# Side-chain swaps in a minibinder against a bacterial cupin protein

The target is a bacterial cupin domain-containing protein. Its binding site consists mostly of loops, which a 74-residue minibinder meets with two helices.

Target sequence: MDDQSANSAGSTPSDAQTRQPTIQVTPVGARPSALGAAELFTGTVVVDGMFGPNSHSMGSGALVTFTPGARTAWHAHPVGQILIVTAGQGWIQAWGEERRALHPGDVAWIPPGVKHWHGASATHSMAHIAIQELRDGTAAQWMEHVNDGQYAA

Starting binder: DVRKLTPEELALNLRALEKMFAQLMQLMKDFKEAAKSPNPDEDQIKRLGMAIKYQYEQIMIMMKSTLRGLFADD

The predicted pose of the binder on its target:
């Protein structure tokens, strides 16, 4: 079960013109927002897809915005995940470890197979870009929700 | 657990789903194009197959979430 990250890659020309690749720019206003699935998140989360896998790349990316207290379920990525924090104040925690604060400009690398969660602090929203790659068509293994006791720890 | 979606939230998700379906259709067209090549690139074809699988699964997640929110009790 994959996260709601990007499927918005902006490749327009896919016709018979095999020799003319062009730079594709997807304006920020052309990417629809969606609510994060309740199965994958606690609280209100907005996901804006940025890019998805294609004939050349297995990467996917989304801008994910968490309201205060909102967070992912516990999950892991078979190829790992990069988070680039763009706004607000958040947390990240690997299973069995203390949570760590996230601030704008921070880059988190989550190694393959590490069970973790991330989200906003209790008092401030948080936004980050999430980038992950597919293995065998799968980007994430989603697990249980992070309950309030785990969140506060 | 699952709360009822407002009409505005429903419209938001349905618009995103329409885009996701359009992207899936484009991936399928790209797959057919690559498969028709006189010298097919096997790695490209595999990547397209994986992309199609991923896109399908993302659509299913969003559809299930949207429908559960549509039919949730207040």
């Amino acid at each position: 079960m994959d996260d709601q990250s990007a499927n918005s890659a902006g490749s327009t020309p896919s016709d018979a013109q095999t020799r003319q690749p062009t730079i594709q720019v997807t304006p920020v206003g052309a990417r629809p927002s969606a609510l994060g699935a309740a199965e994958l998140f606690t609280g209100t989360v907005v996901v804006d897809g940025m890019f998805g896998p294609n004939s050349h790349s297995m990467g996917s990316g989304a801008l994910v915005t968490f309201t205060p207290g909102a967070r992912t379920a516990w999950h892991a990525h078979p190829v790992g995940q990069i988070l680039i924090v763009t706004a607000g104040q958040g947390w990240i925690q690997a299973w069995g470890e203390e949570r760590r604060a996230l601030h704008p400009g921070d880059v988190a690398w989550i190694p393959p197979g590490v069970k973790h969660w991330h989200g906003a602090s209790a008092t401030h929203s948080m936004a980050h870009i999430a980038i992950q790659e597919l293995r065998d068509g799968t980007a994430a293994q989603w697990m249980e929700h992070v309950n309030d006791g785990q969140y506060a720890a | 657990d699952v709360r009822k979606l407002t009409p505005e939230e429903l419209a938001l998700n349905l618009r995103a789903l329409e885009k996701m379906f359009a992207q899936l259709m484009q991936l399928m067209k790209d797959f057919k194009e690559a498969a028709k090549s006189p010298n097919p690139d096997e790695d490209q074809i595999k990547r397209l197959g994986m992309a199609i699988k991923y896109q399908y699964e993302q659509i299913m997640i969003m559809m299930k979430s949207t429908l559960r929110g549509l039919f949730a009790d207040d």

All structures and binding effects described here are computed predictions, plausible but unmeasured. Each round applies two swaps to the running best. Swapped positions belong to the binder, and the residues they contact belong to the target.

## 1. Met28Glu and Met62Leu

Met28Glu with Met62Leu ranks better and becomes the running best. Position 28, in helix 1, has no stable target contact either way, while Leu62, in helix 2, packs against Ala34 as methionine did. Elsewhere, binder Arg68 gains packing against Glu39, and binder Lys53 loses a hydrogen bond to Thr138. The less flexible leucine may help, but neither swap is isolated.

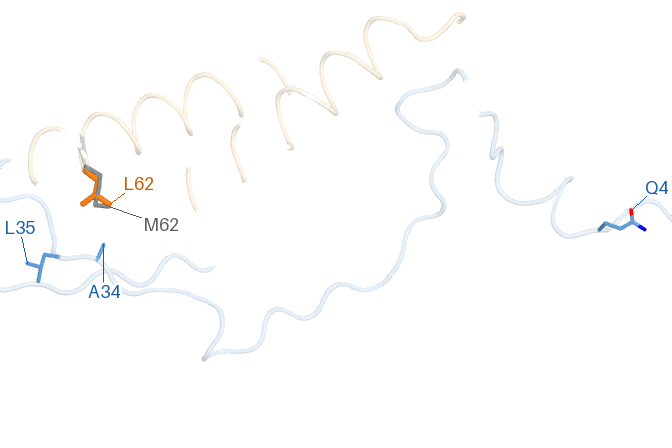
Met62Leu near target Ala34 and Leu35, with the old side chain gray, the new one orange and target residues blue. The close-ups each come from a single predicted structure, whose polar contacts are dashed; the text counts only contacts that most of the models share.

## 2. Asn13Ser and Pro38Glu

Asn13Ser with Pro38Glu ranks far worse, and the pose shifts. Asn13, in helix 1, hydrogen-bonds to the Leu35 backbone, a bond the shorter serine loses. Loop position 38 has no lasting target contact, although removing its proline could also loosen the binder.

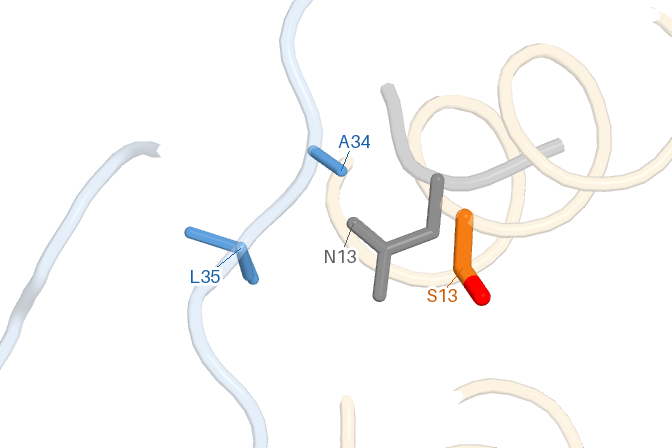
Asn13Ser beside target Ala34 and Leu35.

## 3. Ala51Thr and Lys53Tyr

Ala51Thr with Lys53Tyr is predicted to be severely damaging, leaving no reliable pose. In helix 2 of the running best, Ala51 rests on target Pro53, and binder Lys53 grazes Asp136 and Gly137. Branched threonine or bulky tyrosine may crowd these loops.

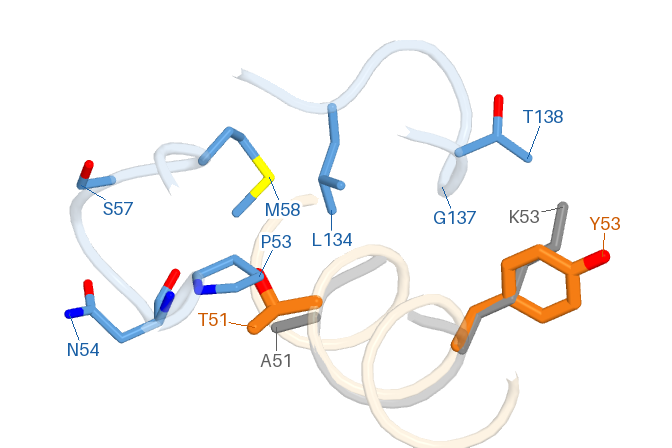
Ala51Thr and Lys53Tyr overlaid on the earlier pose, near target Pro53, Gly137 and Thr138.

## 4. Arg47Glu and Ser65Asp

Arg47Glu with Ser65Asp is expected to reduce affinity sharply, and the placement becomes uncertain. Arg47, in helix 2, hydrogen-bonds to the Ser55 backbone and lies against Ser55, His56 and Met58, while Ser65 sits on Ala37. Glutamate lacks arginine's reach and hydrogen-bond donors, and both swaps bring negative charge toward a site with acidic residues.

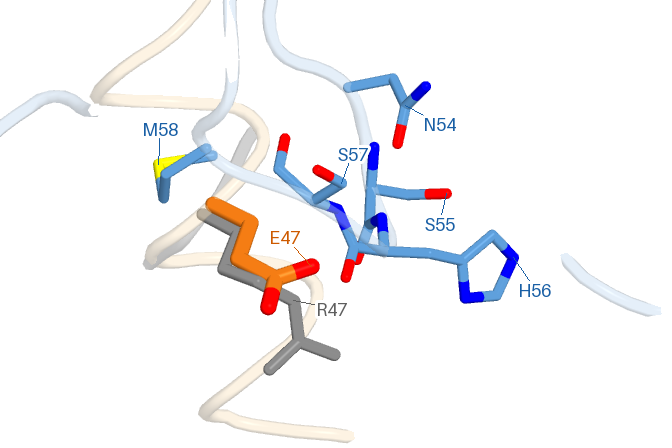
Arg47Glu overlaid on the earlier pose, near target Ser55, His56 and Met58.

## 5. Arg15His and Glu57Ile

Arg15His with Glu57Ile is predicted to be tolerated, and the running best stands. In helix 1, His15 only brushes Pro32, where arginine packed. In helix 2, Ile57 skims Gly137 and Thr138, much as glutamate skimmed Gly137. Both positions seem peripheral.

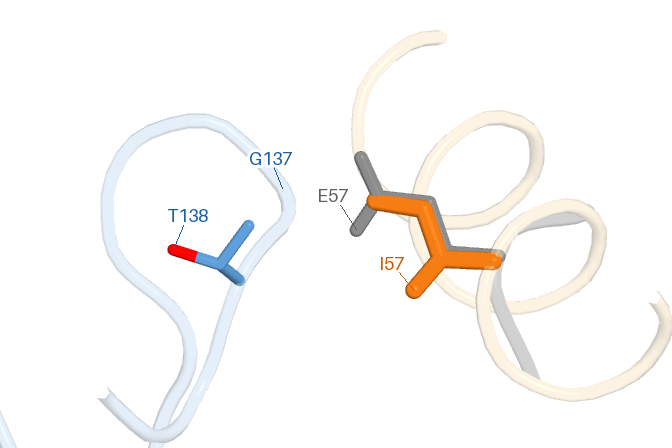
Glu57Ile beside target Gly137 and Thr138.

## 6. Leu48Ile and Leu62Met

Leu48Ile with Leu62Met underperforms in silico. Position 48, in helix 2, still meets Ser55, and position 62 still meets Ala34, so the contacts offer no explanation. A preference for Leu62 would fit round 1, but isoleucine's weaker helix propensity could also contribute.

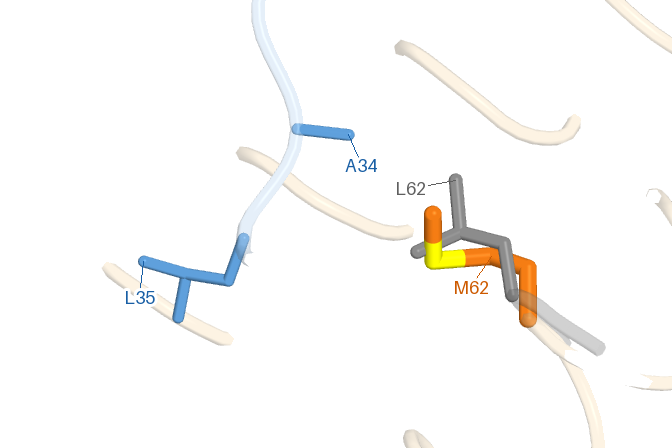
Leu62Met beside target Ala34 and Leu35.

## 7. Leu12Met and Gln44Ala

Leu12Met with Gln44Ala is expected to enhance affinity, and both swaps are carried forward. Met12, in helix 1, covers Ser33, Ala34 and Leu35, as leucine did. Ala44, in helix 2, keeps a faint contact with Ser55 and loses one with His56. Flexible methionine may fit the loop better, or alanine may steady its helix.

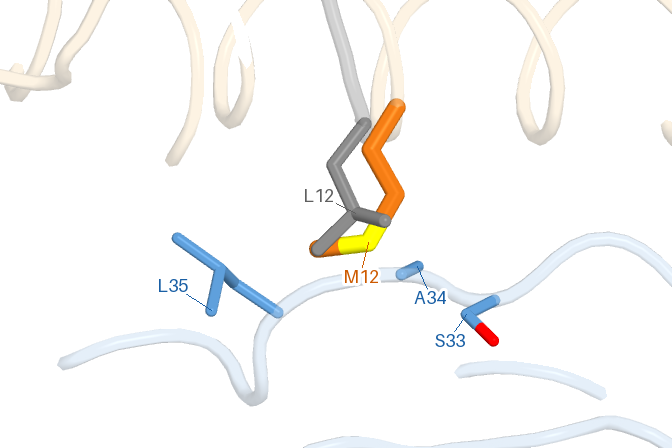
Leu12Met against target Ser33, Ala34 and Leu35.

## 8. Met12Leu and Asn13Ser

Met12Leu with Asn13Ser ranks far worse. Leu12 retains Ser33 and Leu35 but loses Ala34, and Ser13 only grazes Leu35, without the backbone hydrogen bond. That bond also disappears in round 2, which suggests it matters.

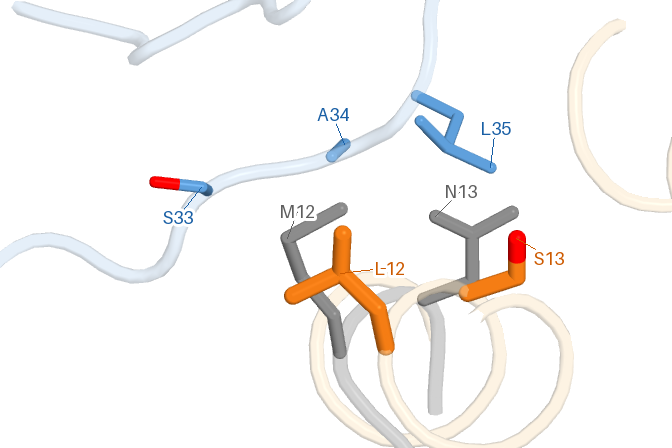
Met12Leu and Asn13Ser near target Ser33, Ala34 and Leu35.

## 9. Arg15Ser and Met50Asp

Arg15Ser with Met50Asp underperforms heavily in silico, with a shifted pose. Ser15 gives up a marginal contact with Pro32. Met50, in helix 2, lies against Met58 and Asp136, whereas aspartate leaves Met58 and sits against Asp136 and Gly137. Repulsion between the two aspartates is a likely cause.

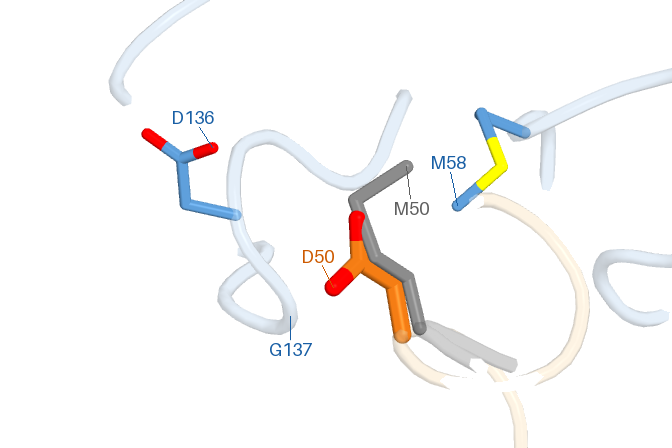
Met50Asp near target Met58, Asp136 and Gly137.

## 10. Met12Ala and Met50Gln

Met12Ala with Met50Gln is predicted to be highly damaging, and no dependable pose emerges. Alanine is probably too small to replace Met12 across Ser33 to Leu35. Glutamine keeps roughly the length of Met50 but puts a polar group by Met58 and Asp136. This round cannot separate the two effects.

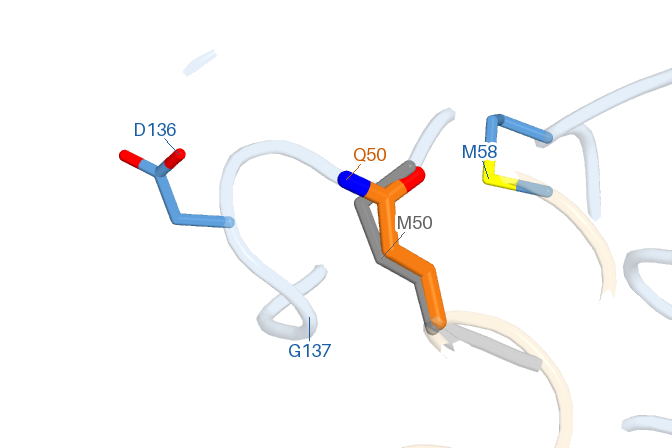
Met50Gln overlaid on the earlier pose, near target Met58, Asp136 and Gly137.

## 11. Arg3Gln and Gln58Arg

Arg3Gln with Gln58Arg ranks far worse and cannot be placed with confidence. Arg3, in the binder's N-terminal loop, only brushes Thr44, and Gln58, in helix 2, has no persistent target contact. These sparse contacts do not account for the loss.

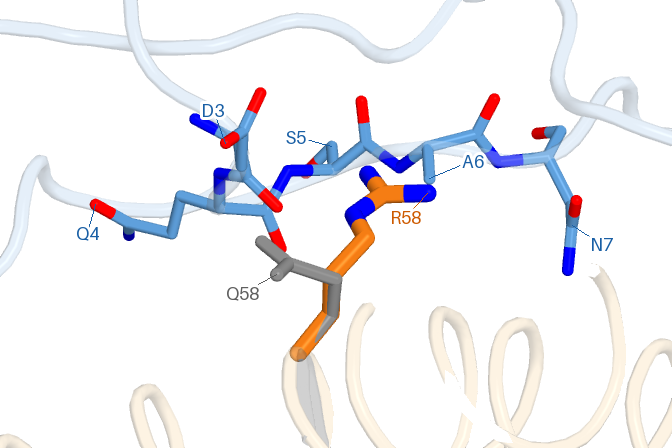
Gln58Arg overlaid on the earlier pose, near target residues Asp3 to Asn7.

## 12. Met12Asp and Tyr54Leu

Met12Asp with Tyr54Leu is expected to reduce affinity greatly, with no reliable pose. Aspartate puts a charge where Met12 covers a largely nonpolar patch. Leucine removes the broad ring with which Tyr54, in helix 2, spans Pro53, Leu134 and Ala139. Either change could be responsible.

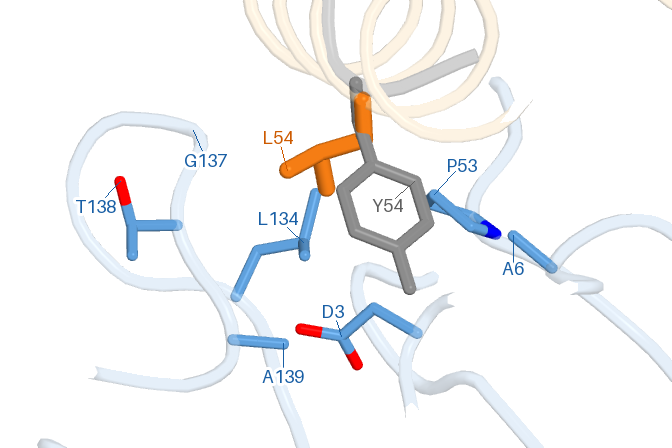
Tyr54Leu overlaid on the earlier pose, near target Pro53, Leu134 and Ala139.

## 13. Gln26Glu and Met50Gln

Gln26Glu with Met50Gln ranks about level with the running best and is not kept. Position 26, in helix 1, has no stable target contact. Gln50 preserves the packing on Met58 and Asp136, adds Gly137, and hydrogen-bonds to the backbones of Asp136 and Gly137. A neutral amide apparently suits this spot, which points to Met12Ala as the main problem in round 10.

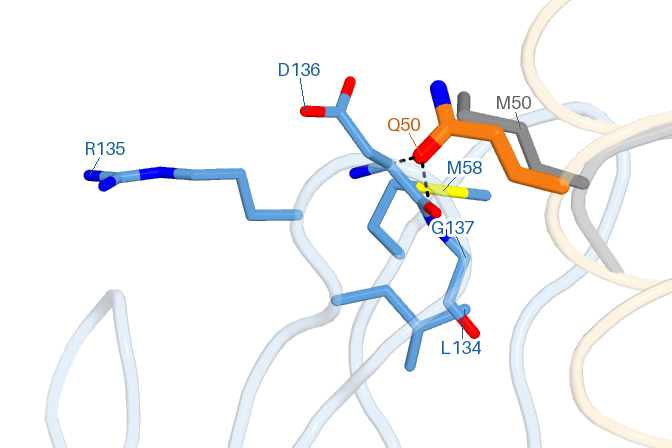
Met50Gln beside target Met58, Asp136 and Gly137.

## 14. Arg15Lys and Leu62Ala

Arg15Lys with Leu62Ala falls far behind in silico, and its pose is uncertain. Arg15 only grazes Pro32, and lysine preserves its charge. The likelier cause is alanine at 62, which removes most of the side chain that meets Ala34.

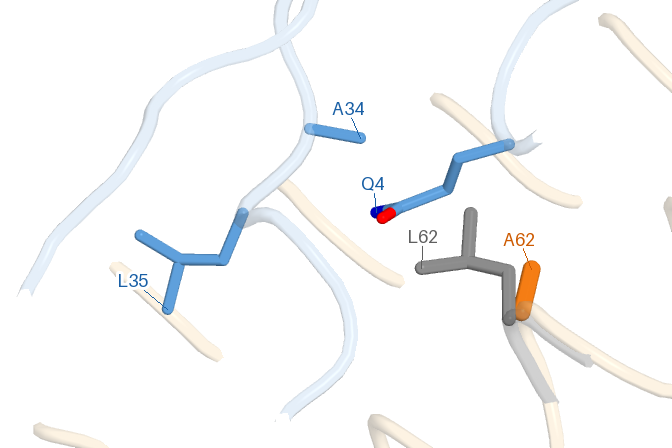
Leu62Ala overlaid on the earlier pose, near target Ala34 and Leu35.

## 15. Asn13Val and Ala44Leu

Asn13Val with Ala44Leu is predicted to be very damaging, leaving the binder without a convincing placement. Valine's side chain cannot hydrogen-bond to the Leu35 backbone, echoing the losses with serine. Leu44 also adds bulk near Ser55, so the cause may be shared.

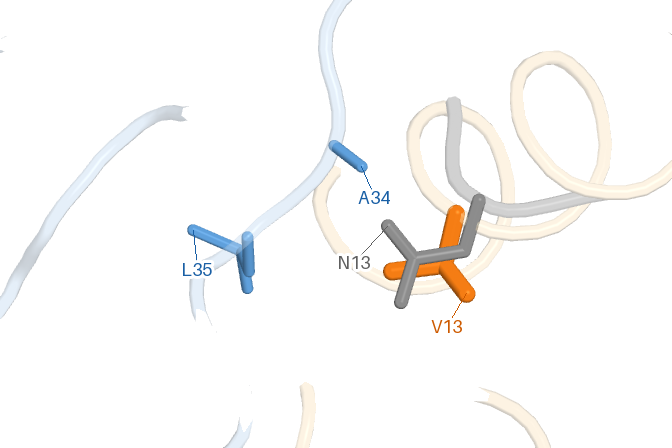
Asn13Val beside target Ala34 and Leu35.

## 16. Lys19Met and Glu57Asn

Lys19Met with Glu57Asn ranks far worse, and the binder moves. Lys19, in helix 1, packs against Pro32 and Glu57 skims Gly137, but neither replacement holds a target contact. These losses could be either a cause or a consequence of the shift.

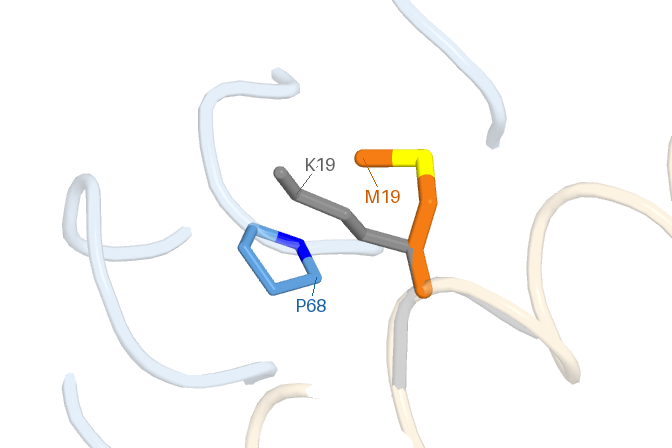
Lys19Met, with the old binder overlaid on the new pose, near target Pro68.

## 17. Arg15Ser and Lys19Ser

Arg15Ser with Lys19Ser is predicted to be tolerated, leaving the running best unchanged. Ser15 still brushes Pro32, and Ser19 still packs against it. Neither positive charge seems necessary, which supports Met50Asp as the main liability in round 9.

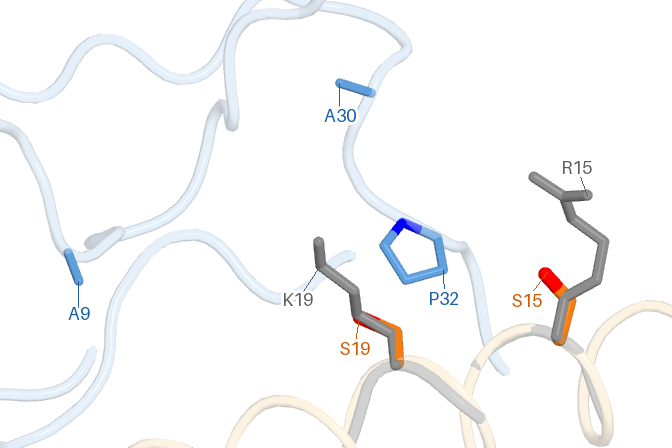
Arg15Ser and Lys19Ser near target Ala30 and Pro32.

## What the predictions favor

The best design comes from round 7 and carries Leu12Met, Met28Glu, Gln44Ala and Met62Leu. It ranks far better than the starting binder and has a confidently predicted interface.

Final binder: DVRKLTPEELAMNLRALEKMFAQLMQLEKDFKEAAKSPNPDEDAIKRLGMAIKYQYEQIMILMKSTLRGLFADD

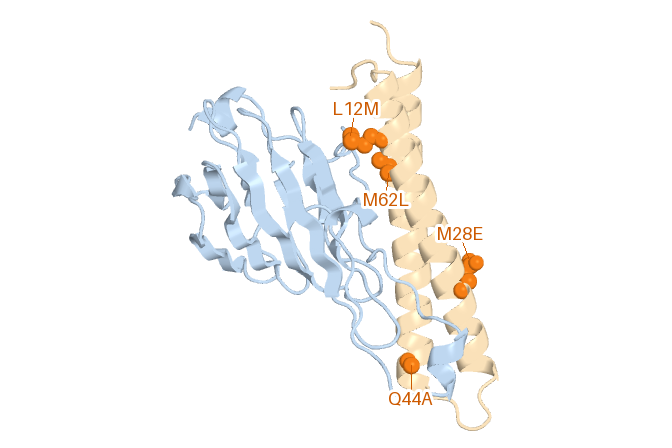
The final complex, with the target pale blue, the binder pale orange and side chains that differ from the start shown as orange spheres.

Along the target loop from Pro32 to Glu39, the predictions favor sizeable hydrophobic side chains at binder positions 12 and 62, here methionine and leucine, and Asn13 for its hydrogen bond to the Leu35 backbone. Binder Glu9 and Ala16 add packing, Ser65 hydrogen-bonds to the Ala38 backbone, and Arg68 forms a salt bridge with Glu39.

Across the other loops, the favored arrangement has binder Arg47 bonded to the Ser55 backbone, Leu48 against Ser55, a small Ala51 on Pro53, and an aromatic Tyr54 spanning Pro53, Leu134 and Ala139. Position 50 accepts a long, neutral side chain, either methionine or glutamine. Positions 15, 19 and 57 tolerate some replacements but not every combination.

Because all swaps come in pairs, individual preferences remain inferences. The predictions argue against losing Asn13, shrinking 12 or 62 to alanine, adding bulk at 51 or removing the ring at 54. They also disfavor acidic side chains at 12, 47 and 65, and especially aspartate at 50, beside target Asp136.